The target is a bacterial PHP domain-containing protein.

Target sequence: MPSGKKYIDLHIHTVHSDGFLDRAFLESFLGHRQHLIAVTDHNEIAGSVDLIENTDLNVVPGIEIGCQDGFELLVYFQELADLKEFFYNCLEPYKNNFRMAKTTKDYKYYLDILEGYDVFIAIPHINGYLQKNFINNKDYIYEVIKRVDGIEVHNNTLTKKQNKTARKLQKKFNKKIVFGSDAHTQKEIFYFQNYLRENKKSIIESLVHKVYELSLFQKHLAYIFS

Starting nanobody, numbered sequentially along the chain: EVQLVESGGGVVQPGGSLRLSCAASGFTVRVSAMYWYRQAAGIERELIAAINIAFDTAYVDSVKGRFTISRDNSENTMYLQMNSLRAEDTGLYYCARPKHMRDMFDIGPDDGLSWGQGTLVTVSS

Computed backbone of the complex, before any changes:
Amino acid sequence: MPSGKKYIDLHIHTVHSDGFLDRAFLESFLGHRQHLIAVTDHNEIAGSVDLIENTDLNVVPGIEIGCQDGFELLVYFQELADLKEFFYNCLEPYKNNFRMAKTTKDYKYYLDILEGYDVFIAIPHINGYLQKNFINNKDYIYEVIKRVDGIEVHNNTLTKKQNKTARKLQKKFNKKIVFGSDAHTQKEIFYFQNYLRENKKSIIESLVHKVYELSLFQKHLAYIFS
Amino acid sequence: EVQLVESGGGVVQPGGSLRLSCAASGFTVRVSAMYWYRQAAGIERELIAAINIAFDTAYVDSVKGRFTISRDNSENTMYLQMNSLRAEDTGLYYCARPKHMRDMFDIGPDDGLSWGQGTLVTVSS
């Protein structure tokens, strides 16, 4: 593989929900570089399935689940087969026919069901805009923080101040980290590519416990962007 | 069911080379963090090499430059190429991965790993 800049993006929307990104673009953009992505379409897995089954891209099976009241979860699966099982049995029957980003179930239903799956669960854009601001709009948000694995500490559609608040909550509750573009268009992919280039050191320090630097002689080394 | 099977161990002279394999089943190597540990007689297992899901690698200083971790996604297999072997490299070599998806993106706890059975490497003249 030619040496290239890594692209790591765990929050992407495609033509299969409300985005404009398709397989051809993602293959062209990612196919010659080191990368890791997750397609997290609203209540939909067709984008994840298409990329995983029909390309050589490094794709984590993922979905952005929408609850009845507009709350959302990012969920990442180890295996595509488990994502399919969850989707067809537990989510698809409850999709809202008029609102793509919602289903008819609440956060408790999804968190309870997902306990039976080997998943990583994160809260997206916890300090987002308007109805996507879960700190201000969901009385139960701190209960959810305790039940999830991570918090999205960087969403590239949000301001630095909004992301800083998410990072403070992540640190306060000792949660793991997710980050991404929340891209719906090619332009937003390029914006996030530029962000990654300009903030490589800061992202590494935010994503990776520096355990190996503190334990140079004996210790497990974590996910590192080198 | 997750299974990890190491192979490629053996007896080799100082300065020699070996390639260890870790054949995986029950999960997809492409989207998994994976590790190599070794255990010399009388001491605890030590992490020596790691590869994350984005192909970043890391090594302890004692093997850096001599050992290379890699994976072959088409064979669902991880490798450890060991060159310039020394007597101190003698030990039982294990591959491992996090048991749970929640530990795939950062350092997981010690008790949260799935292990192979190990393959013995002996470096002696």

All structures and binding effects described here are computed predictions, and none has been measured.

The first step is F55R in CDR2, where the binder's Phe55 rests against the target's Asn58. With F55R, the binder is predicted to hold the target far more firmly. Arg55 still touches Asn58, and the pose shifts so that both it and binder Ala54 make backbone hydrogen bonds to target Gln34. Binder Val31 gains contacts with target Val60 and Gln78, while binder Arg30 leaves Asn58. A flexible, polar side chain probably suits this amide-bearing patch better than a ring and lets the loop settle. This variant becomes the working design.

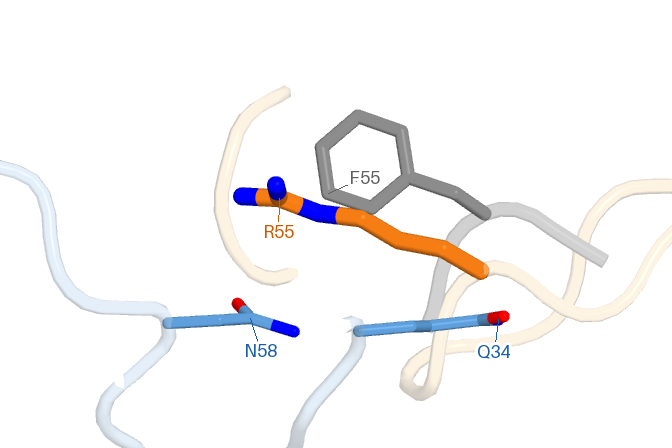
F55R beside target Gln34 and Asn58, with the old side chain gray, the new one orange and target residues blue. In every panel, a dashed line is a polar contact in that particular model; only those that persist from model to model count as bonds in the text.

N52F replaces a CDR2 asparagine that has no steady contact with the target. With it applied, predicted binding is greatly reduced. Phe52 reaches target Tyr212, but the pose shifts, and packing is lost between binder Val31 and target Val60 and between binder Asp106 and target Lys176. Accommodating the ring seems to cost more than its contact returns.

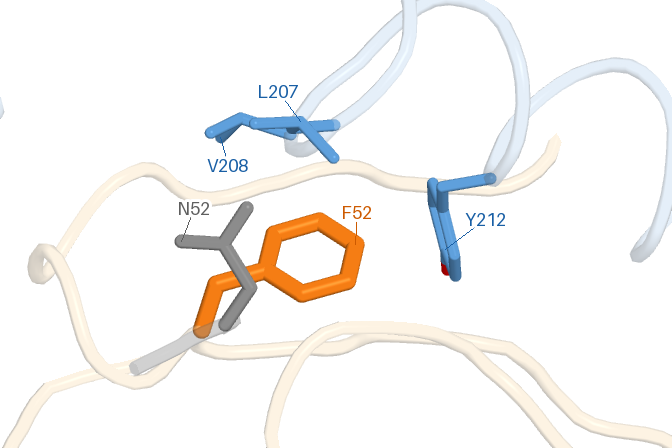
N52F with target Leu207, Val208 and Tyr212.

In CDR3, I107F changes an isoleucine lying against target Val211. Introducing it sharply lowers the computed affinity, and the binder can no longer be placed reliably. Both side chains are hydrophobic, so the larger, flat ring is probably a poor match in shape.

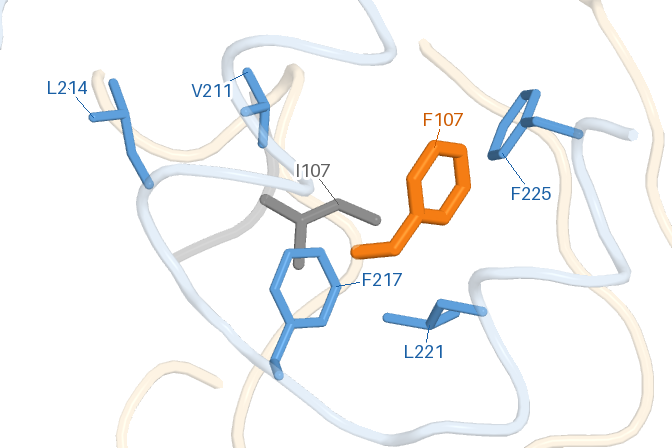
I107F with target Val211, Leu214 and Phe217.

Thr28 in CDR1 hydrogen-bonds to target Glu79 through both backbone and side chain, and the next substitution is T28V. In the prediction, it appears to compromise binding severely, leaving the pose uncertain. Valine is nearly the same shape as threonine but has a methyl in place of the hydroxyl, which points to the side-chain hydrogen bond as the important loss.

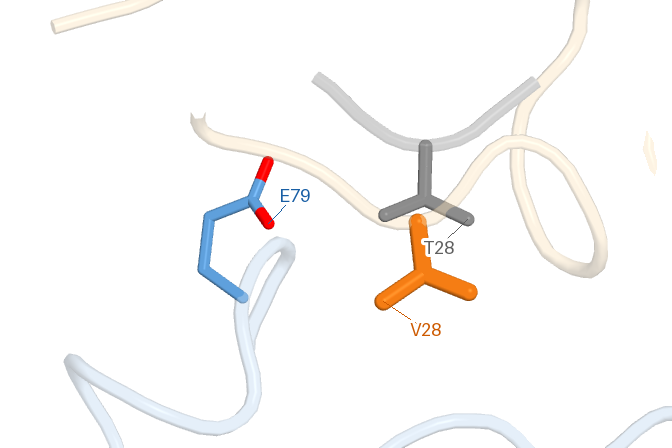
T28V beside target Glu79.

R102Y alters a CDR3 arginine that forms a salt bridge with target Asp149 and a backbone hydrogen bond to target Lys176. Swapping in tyrosine is expected to leave a much weaker binder. No dependable pose emerges, plausibly because a neutral ring cannot pair with the aspartate's charge.

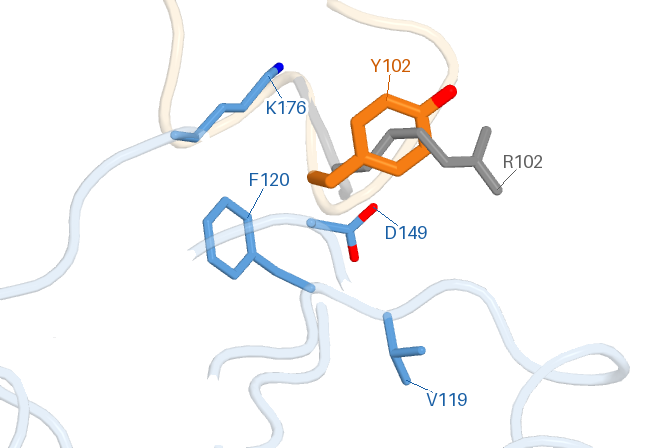
R102Y laid onto the working design's pose, with target Asp149 and Lys176.

R55Y returns to CDR2, where Arg55 touches target Asn58 and bonds through its backbone to target Gln34. With tyrosine here, the modelled binder holds the target far less firmly, and its placement is unclear. Phenylalanine and tyrosine both trail arginine, suggesting that an aromatic ring suits this spot poorly even when it carries a hydroxyl.

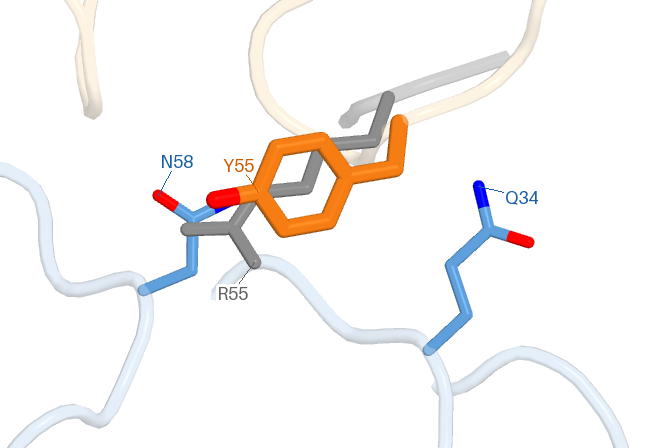
R55Y laid onto the working design's pose, with target Gln34 and Asn58.

R30L changes a CDR1 arginine that, in the working design, hydrogen-bonds to the backbone of target Thr55 and leans on target Asp56. With it applied, computed binding falls steeply, and no pose can be trusted. Leucine's side chain cannot donate a hydrogen bond, so a tether to this target loop is probably lost.

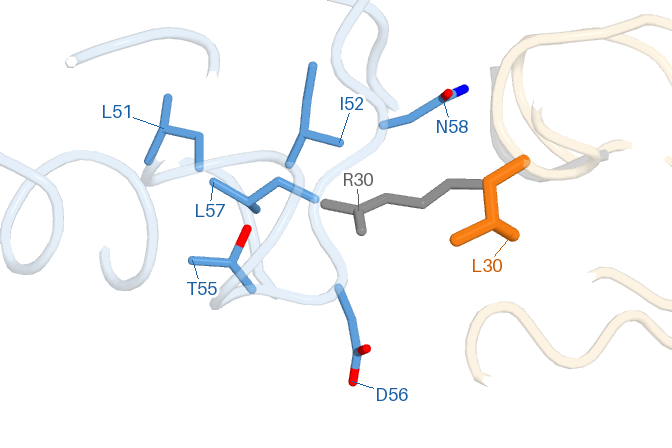
R30L with target Thr55, Asp56 and Leu57.

The binder's own Asp56, in CDR2, forms a salt bridge with target Lys6 and a hydrogen bond to target Gln34. Introducing D56I greatly lowers the predicted affinity and leaves the complex poorly defined. Isoleucine can replace neither interaction, which likely deprives both target groups of a polar partner.

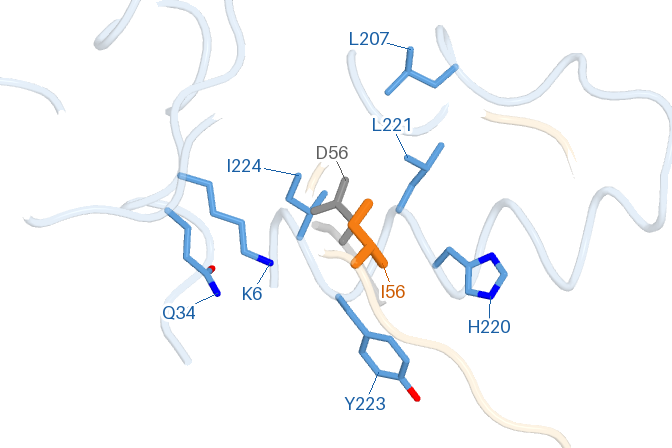
D56I with target Lys6, Gln34 and Leu207.

H100K replaces a CDR3 histidine that only grazes target Asp118. As modelled, it appears to compromise binding badly. Lys100 also merely brushes Asp118, while binder Val31 loses its contacts with target Val60 and Gln78. Placing opposite charges near each other does not guarantee a salt bridge, though the local contacts do not explain so large a drop.

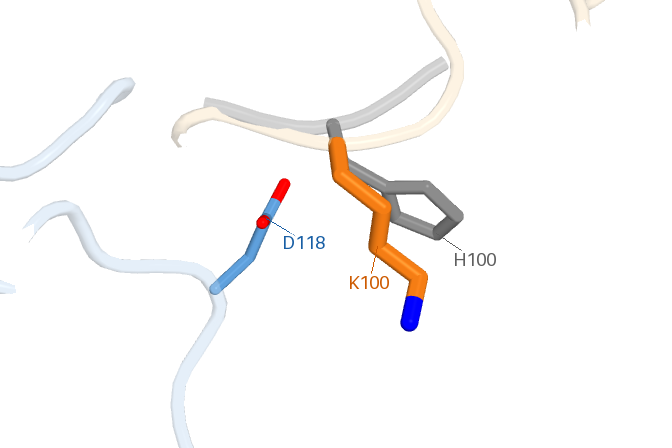
H100K beside target Asp118.

F105W enlarges a CDR3 ring nestled against target Leu10, Tyr76 and Phe120. Swapping in tryptophan is predicted to give a far weaker binder, with no settled pose. This hydrophobic patch may have room for a phenyl ring but not for the bulkier indole.

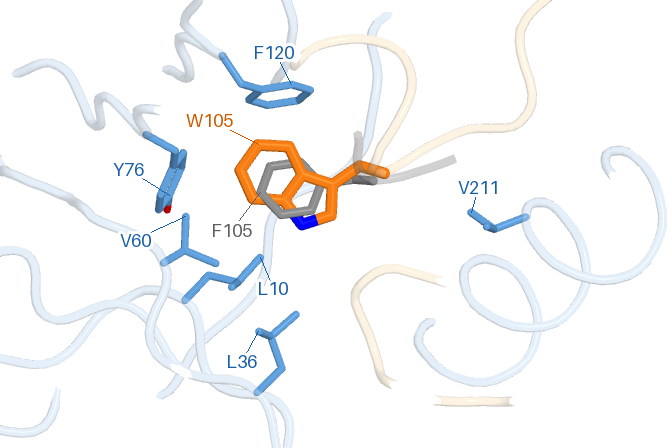
F105W with target Leu10, Tyr76 and Phe120.

R102I revisits the CDR3 arginine that engages target Asp149 and Lys176. With isoleucine, the binder is expected to hold the target much less firmly, and its position is again uncertain. An aromatic and an aliphatic replacement now fare alike, strengthening the inference that the positive charge matters.

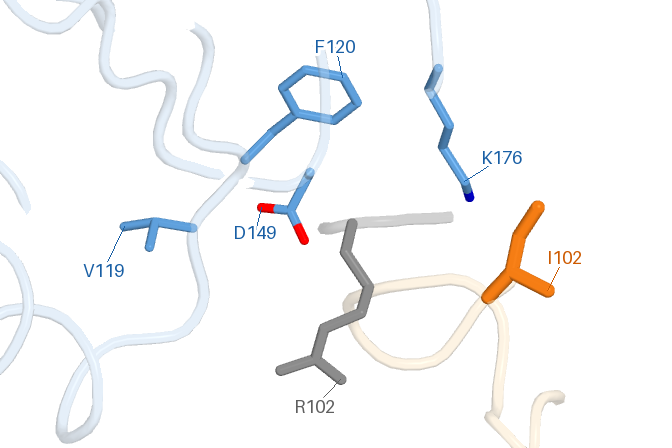
R102I laid onto the working design's pose, with target Asp149 and Lys176.

At the base of CDR3, R97L replaces an arginine in only glancing contact with target Gln78. With it applied, predicted binding is heavily reduced, and no reliable complex results. So slight a contact does not account for this; Arg97 may instead help support the loop's shape.

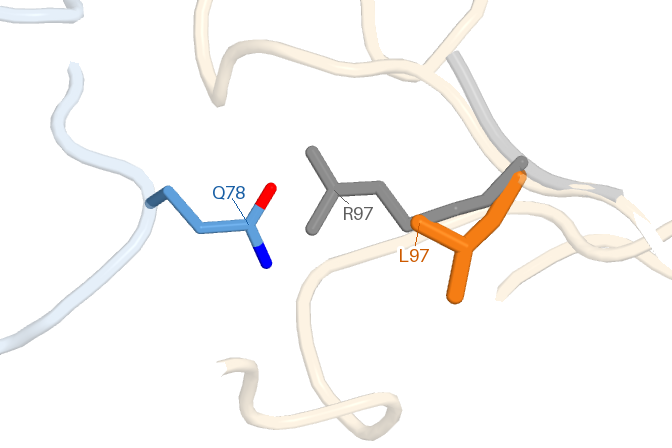
R97L laid onto the working design's pose, with target Gln78.

R30T puts a short polar residue in place of the CDR1 arginine that reaches target Thr55 and Asp56. Introducing it sharply lowers the modelled affinity, leaving the pose in doubt. Taken with leucine, this suggests that the position needs length as well as a hydrogen-bond donor, and perhaps charge too.

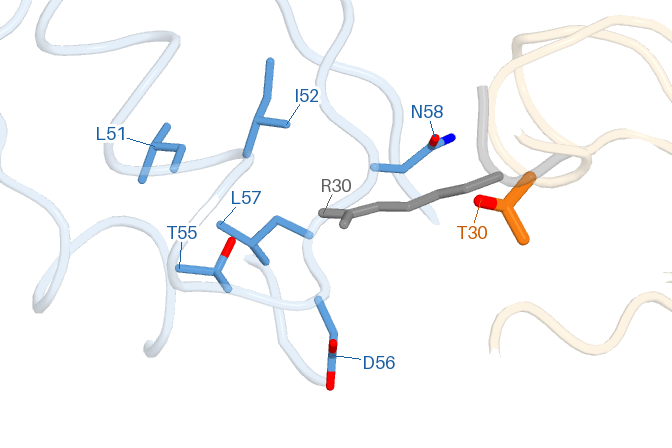
R30T laid onto the working design's pose, with target Thr55, Asp56 and Leu57.

G108P changes a CDR3 glycine with no lasting target contact. In the prediction, it appears to boost binding. Pro108 makes no steady contact either, but binder Asn52 and Ile107 now meet target Leu207, while binder Val31 and Asp106 stop packing against target Val60 and Lys176, respectively. Proline restricts the backbone where glycine leaves it free, so it may hold CDR3 in a favorable shape. G108P joins F55R in the working design.

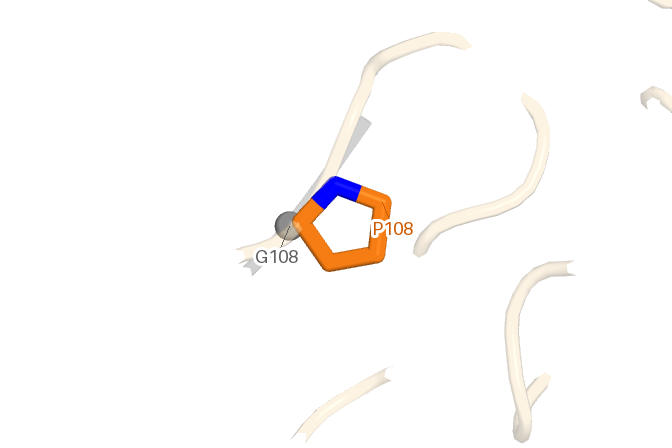
G108P, with no target residue close enough to be drawn.

M101N alters a CDR3 methionine lying among target Tyr76, Phe77, Gln78, Asp118, Val119 and Phe120, with a backbone hydrogen bond to Asp118. Swapping in asparagine is expected to leave a much weaker binder than the new working design. No convincing pose appears, probably because a short amide cannot fill this partly aromatic site as a long, pliable, nonpolar side chain does.

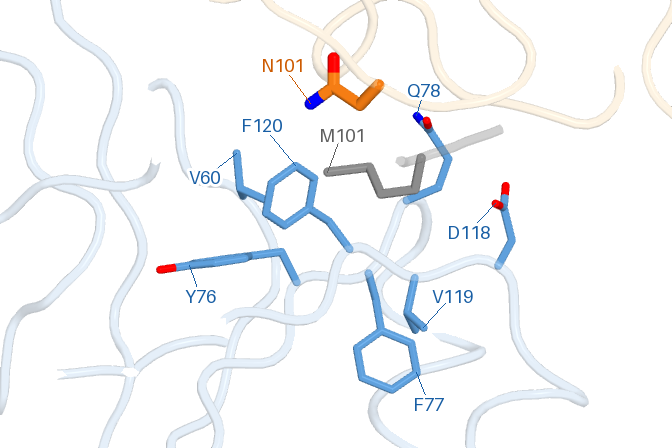
M101N laid onto the working design's pose, with target Tyr76, Phe77, Asp118 and Phe120.

N52V replaces the CDR2 asparagine that now rests on target Leu207. With valine, the binder is predicted to hold the target far less firmly. Val52 keeps no steady contact, and binder Phe105 loses target Leu10. Since a small hydrophobic residue fares poorly just as a large one does, asparagine's polarity or particular shape may help organize the loop.

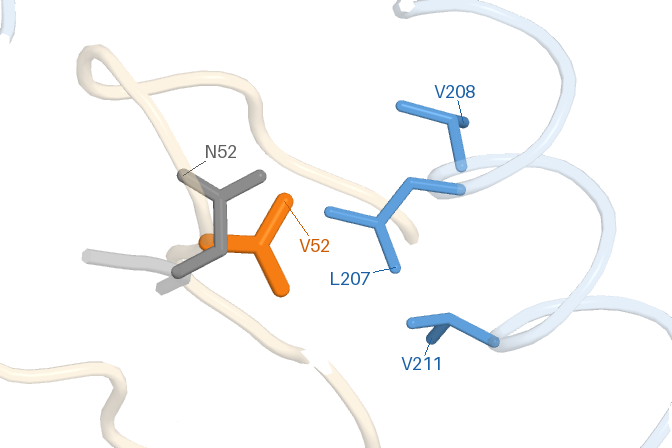
N52V with target Leu207, Val208 and Val211.

The best design overall is F55R/G108P, predicted to bind far better than the start, with moderate confidence in its modelled interface.

Final sequence: EVQLVESGGGVVQPGGSLRLSCAASGFTVRVSAMYWYRQAAGIERELIAAINIARDTAYVDSVKGRFTISRDNSENTMYLQMNSLRAEDTGLYYCARPKHMRDMFDIPPDDGLSWGQGTLVTVSS

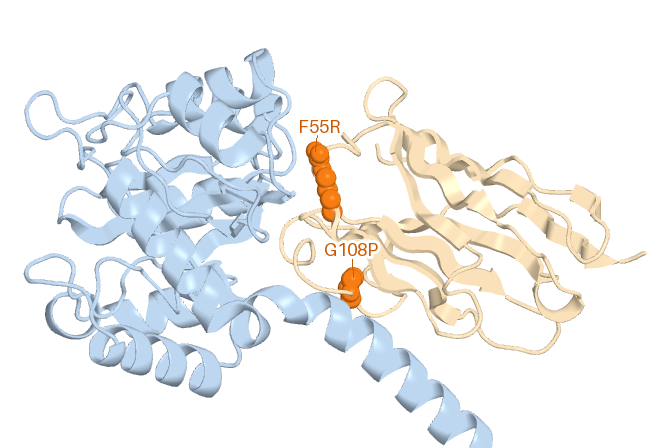
The whole F55R/G108P complex, with the target pale blue, the binder pale orange and the changed side chains as orange spheres.

For this target, the predictions favor a closely fitted hydrophobic core supplied mainly by CDR3. Binder Met101 lies against target Tyr76, Phe77 and Phe120, binder Phe105 against target Leu10 and Phe120, and binder Ile107 against target Leu207 and Val211. Binder Ile53 and framework Leu47 add packing on target Leu36 and Val211, respectively, though neither is varied here.

Around that core, they favor specific polar partners: a hydroxyl at binder position 28 for target Glu79, a long donor at 30 for the backbone of target Thr55, an acid at 56 for target Lys6, and a positive charge at 102 for target Asp149. Binder Asp103 and Asp106, also not varied, pair with target Lys176. Arginine is preferred at binder position 55, asparagine at 52 and proline at 108, possibly for the loop shapes they support.

The predictions argue against larger rings at binder positions 105 and 107, a short polar residue at 101, aromatics at 55, and hydrophobic replacements for the polar contacts. They also favor keeping binder Arg97 and His100, since a residue that scarcely meets the target is not necessarily free to change.